# Nanobody designs against phenol hydroxylase

Target, phenol hydroxylase from Gammaproteobacteria (possibly one domain of it): MMVNSNVESDEPIKQAHFVHVTGILKNKFVEFDYSIGTPTLYVELVLPFKQFRQFCIKHDVEELTTEQQHEVELDKLKWRHGQLD

Starting nanobody, numbered sequentially along the chain: QVQLVESGGGLVQTGGSLRLSCAASGRSLSAYSMGWFRQAPGKEREFVSSIRWLGGDTFYANSVKGRFTISRDNAKNTVYLQMNSLKAEDTAVYYCAARTDDDGDPTYPSSYDYWGQGTQVTVSS

All structures and changes in binding here are computed, not measured.

## Design 1

Evaluated S33D in CDR1 with R99K in CDR3. This binder is predicted to bind more strongly than the starting design, which has no reliable pose. Binder D33 forms a salt bridge with target R53, and the backbone of K99 hydrogen-bonds to the same arginine. The new charge pair plausibly helps, though neither replacement is tested alone. Both carry forward into the running best.

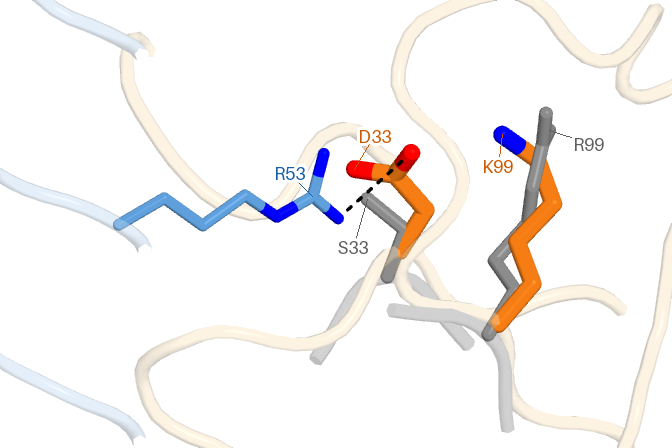
S33D and R99K near target R53, with old side chains gray, new ones orange and target residues blue. In every panel, a dashed line is a polar contact in that particular model; a bond that most other predictions lack is treated as absent in the text.

## Design 2

Predicted binding, given D33T and the CDR2 replacement L54A, drops sharply. The binder no longer has a dependable pose. Threonine lacks the charge that pairs D33 with target R53, and alanine offers little of the surface that L54 rests against target F49 and F52. Either loss could be responsible.

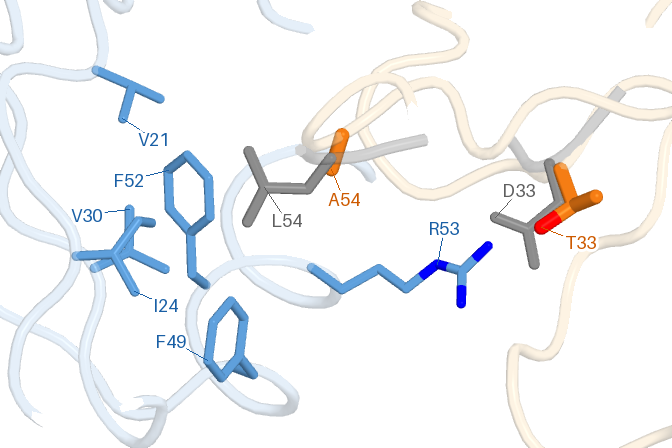
L54A and D33T overlaid on the earlier pose, with target F49, F52 and R53.

## Design 3

Bottom line on S28A in CDR1 with L54F: much poorer predicted binding. The pose becomes uncertain. Binder S28 hydrogen-bonds to target D60 through its own backbone and also bonds to the backbone of target V61. Alanine removes its hydroxyl, while phenylalanine may be too bulky beside target F49 and F52.

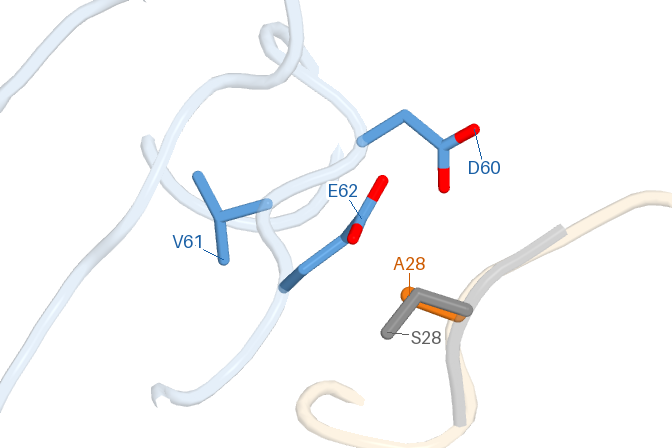
S28A overlaid on the earlier pose, with target D60, V61 and E62.

## Design 4

My read on T100R in CDR3: probably a loss in affinity, going by the model. Binder T100 touches target I57 and makes a backbone hydrogen bond to target R53. The variant cannot be placed reliably, perhaps because a long, positive side chain suits neither neighbor.

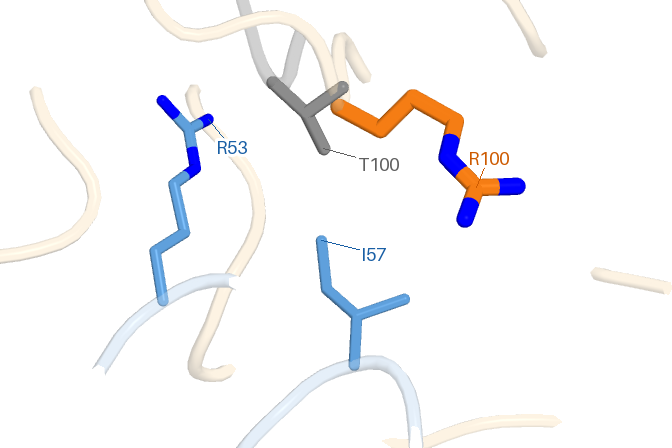
T100R beside target R53 and I57.

## Design 5

The W53D (CDR2) and K99S replacements severely compromise predicted affinity. No clear pose emerges. Binder W53 lies against target F52 and R53, and aspartate gives up that broad aromatic surface. Serine could in principle keep the backbone bond at 99, but its effect is not separable here.

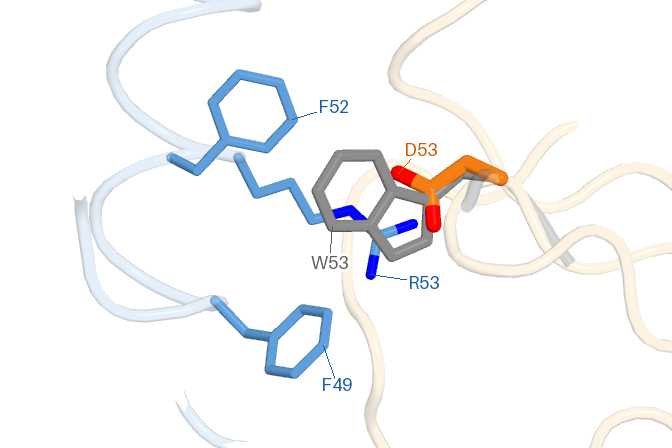
W53D overlaid on the earlier pose, with target F49, F52 and R53.

## Design 6

Evaluated A31K and D33Q, both in CDR1. This binder is predicted to bind far more weakly than the running best. Its placement is unresolved. Binder A31 sits against target I57 with its backbone bonded to target R53, where lysine may add unwelcome bulk and charge. Neutral glutamine cannot keep the D33 salt bridge.

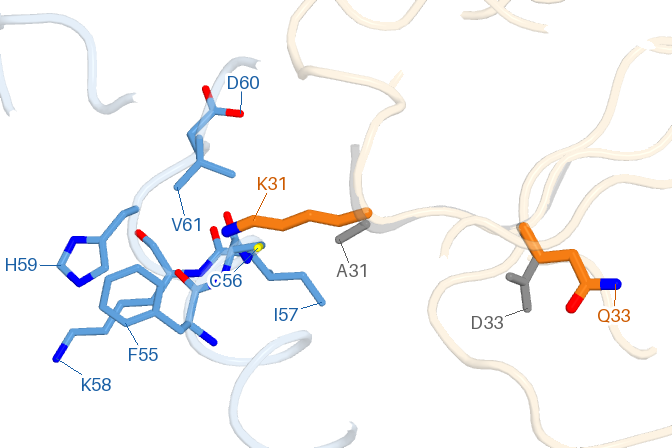
A31K and D33Q overlaid on the earlier pose, with target residues F55 through V61.

## Design 7

Computed binding, given S30D in CDR1, drops. Binder S30 only grazes target V61, E62 and E63, so there is little contact to lose, yet the pose becomes unreliable. Repulsion between aspartate and the two glutamates is a likely cause.

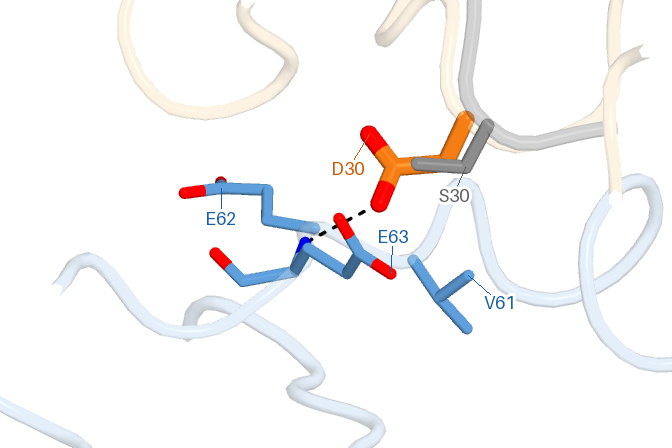
S30D beside target V61, E62 and E63.

## Design 8

Bottom line on D102W in CDR3: far poorer modelled binding. Binder D102 lies against target K50 and R53, forming a salt bridge with the latter. Tryptophan puts a large neutral ring at this basic patch, which probably explains why no settled pose remains.

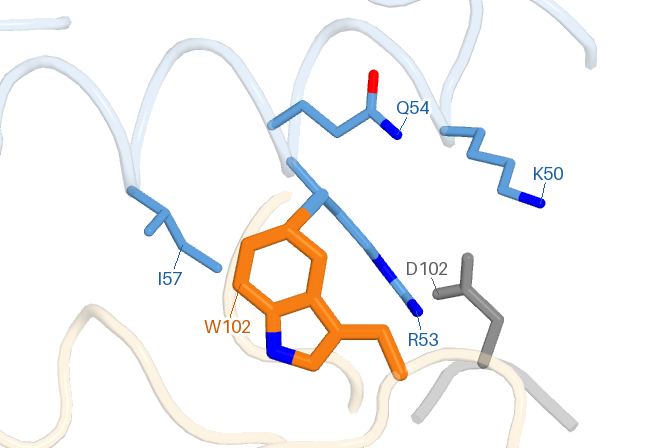
D102W with target K50, R53, Q54 and I57.

## Design 9

My read on K99P: probably a large loss in affinity, as modelled. The pose is ill defined. Binder K99 bonds to target R53 through its backbone, and proline, which restricts backbone geometry and lacks an amide hydrogen, may distort this stretch of CDR3.

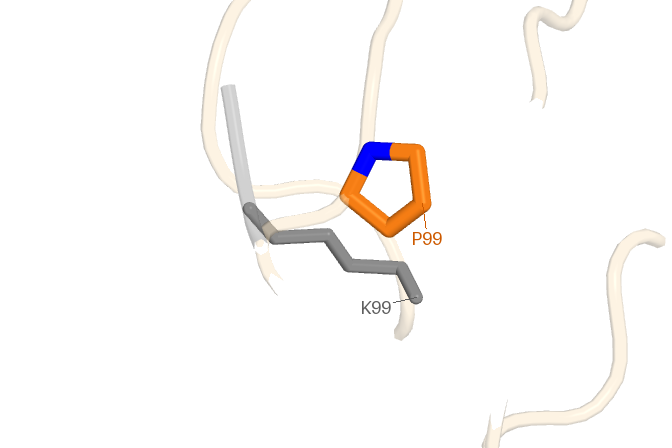
K99P, with no target residue close enough to be drawn.

## Design 10

The L54I and D102G replacements heavily compromise expected affinity. The model finds no convincing placement. Isoleucine stays hydrophobic, but its branching may fit target F49 and F52 differently, while glycine removes a salt bridge to target R53. Their separate costs are unknown.

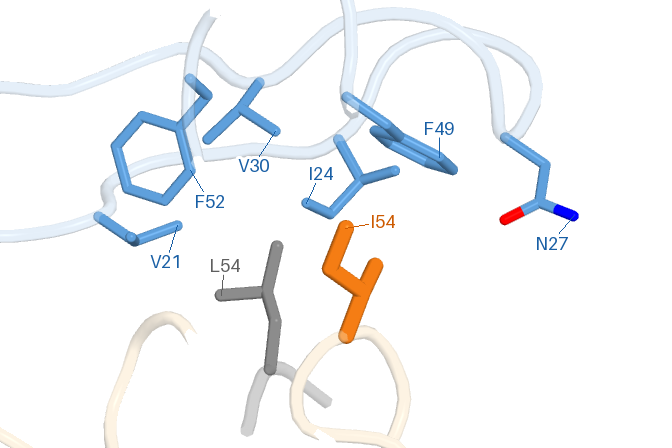
L54I with nearby target residues, including V30, F49 and F52.

## Design 11

Evaluated S28D with T100E. This binder is computed to bind much more weakly than the running best. It has no trustworthy pose. Aspartate brings negative charge to the acidic target loop where S28 bonds to D60 and V61, and glutamate puts a charge where T100 meets hydrophobic target I57. Either could be a mismatch.

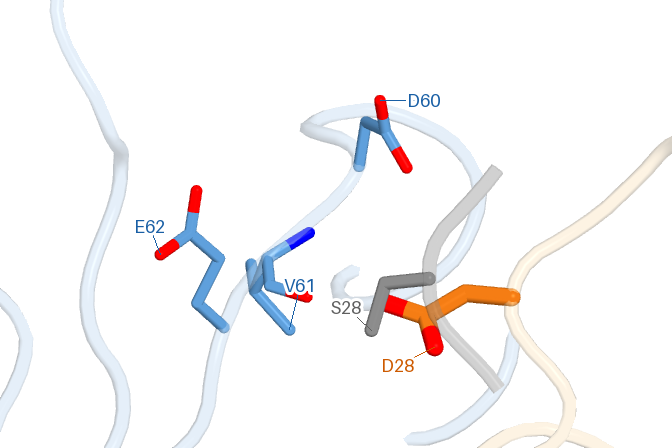
S28D beside target D60, V61 and E62.

## Design 12

Predicted binding, given R27Y in CDR1, drops steeply. Binder R27 hydrogen-bonds to the backbone of target I57 and lies against target D60. The pose turns uncertain with tyrosine, suggesting that this helix end and its neighboring acid prefer a flexible, positive donor.

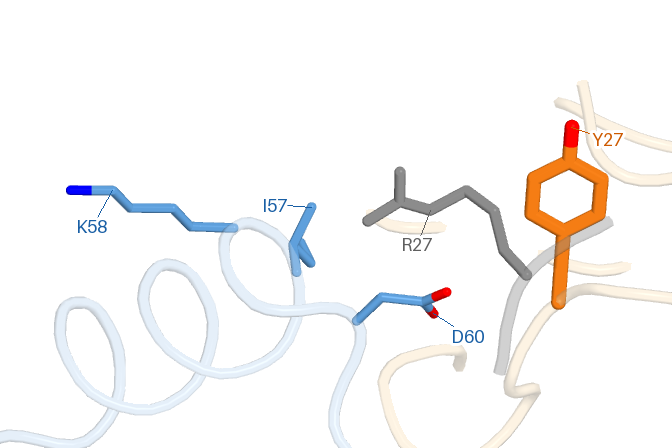
R27Y overlaid on the earlier pose, with target I57, K58 and D60.

## Design 13

Bottom line on S28N with S30T: greatly improved predicted binding. Binder N28 keeps the backbone bond to target D60, adds hydrogen bonds to that residue's backbone and side chain, and nestles against D60 and V61. The bond to the target V61 backbone now comes from T30, which also rests against V61, where serine only brushed it. These neutral polar groups appear to suit the acidic loop, though credit cannot be divided. Both join the running best.

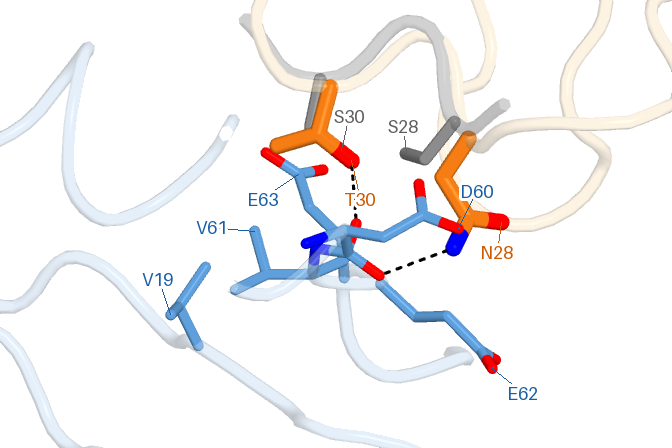
S28N and S30T with target V19 and D60 through E63.

## Design 14

My read on N28D with R52Q in CDR2: probably a large loss in affinity, by prediction. Binder D28 keeps the backbone bond to target D60 but loses the other bonds there and sits near the like charge of target E62. Binder T30 also loses its bond to target V61. Q52 removes a positive charge close to target R53 but makes no lasting contact. The disrupted loop contacts are the likelier cause, though the pair is not separated.

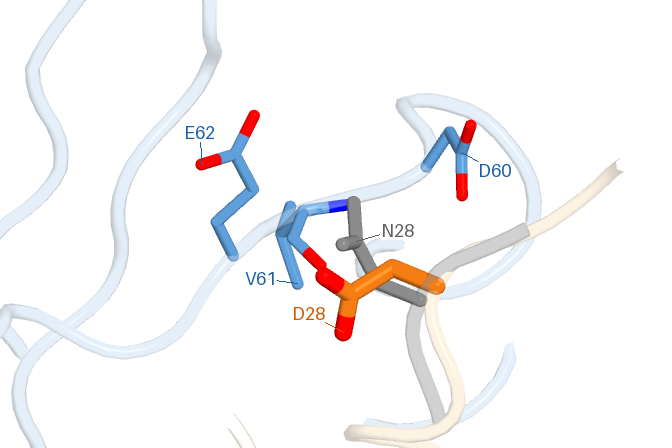
N28D beside target D60, V61 and E62.

## Design 15

The T30Y replacement boosts predicted affinity. Binder Y30 gives up the hydrogen bond to target V61 but spreads its ring across target V19, C56, V61 and E63. Elsewhere, binder A31 no longer touches target I57, and framework N74 loses its packing against target E63. The wider, largely hydrophobic contact apparently outweighs these losses, and Y30 enters the running best.

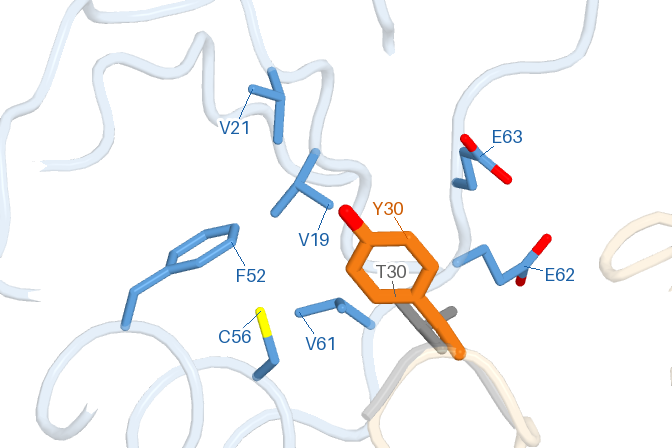
T30Y with surrounding target residues, including V19, C56, V61 and E63.

## Design 16

Evaluated N28V with K99W. This binder is expected to bind far more weakly than the running best. Its pose is indeterminate. Valine cannot make asparagine's side-chain hydrogen bonds to target D60, and tryptophan may disturb the backbone that bonds to target R53.

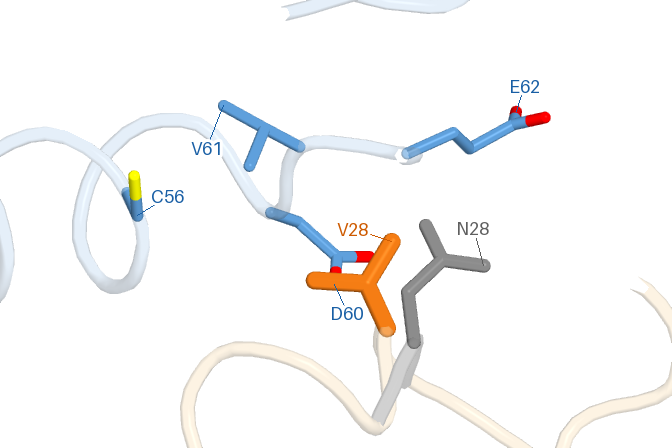
N28V overlaid on the earlier pose, with target C56, D60, V61 and E62.

## Design 17

Modelled binding, given R27G and D33G, drops sharply. No firm pose is found. The glycines remove the side chains that reach target I57 and D60 from position 27 and target R53 from position 33, and they may also loosen CDR1.

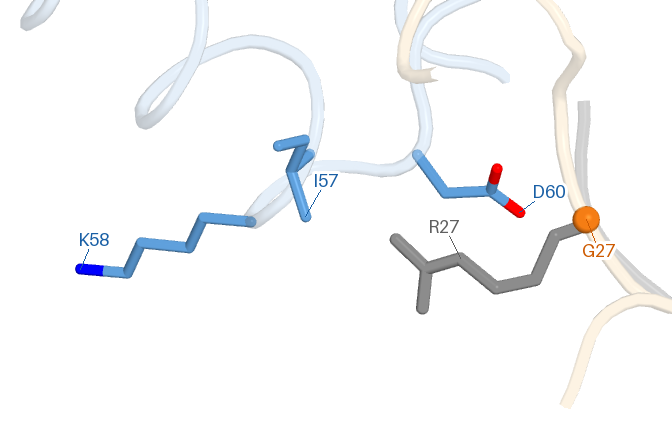
R27G overlaid on the earlier pose, with target I57, K58 and D60.

## The best design and what the target wants

Design 15 is the overall best, carrying S28N, S30Y, S33D and R99K. Its interface is confidently modelled, and its predicted binding is far stronger than the starting design's.

Final sequence: QVQLVESGGGLVQTGGSLRLSCAASGRNLYAYDMGWFRQAPGKEREFVSSIRWLGGDTFYANSVKGRFTISRDNAKNTVYLQMNSLKAEDTAVYYCAAKTDDDGDPTYPSSYDYWGQGTQVTVSS

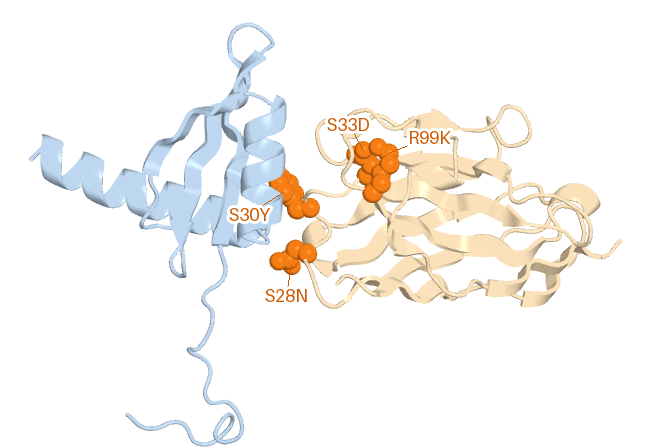
The final complex, with the target pale blue, the binder pale orange and side chains that differ from the start as orange spheres.

The predictions favor acidic side chains facing the target's basic helix. Binder D33 and D102 pair with target R53, and D103 pairs with target K50. Target R53 also bonds to the binder backbone at A31, K99 and T100, where proline at 99 and arginine at 100 are disfavored. Binder R52 remains near target R53 despite their like charge, and its removal is never tested alone.

Hydrophobic target surfaces appear to want matching side chains: binder W53 and L54 over target F49 and F52, T100 against target I57, and an aromatic ring at 30 across target V19, C56 and V61. The evidence for 53 and 54 comes only from paired replacements.

Along the target's acidic D60–E63 loop, the predictions favor hydrogen-bond donors: arginine at binder 27 and asparagine at 28, with framework N74 bonding to target E63. They argue against aspartate at 28 or 30, and against giving up the negative charge at 33 or 102.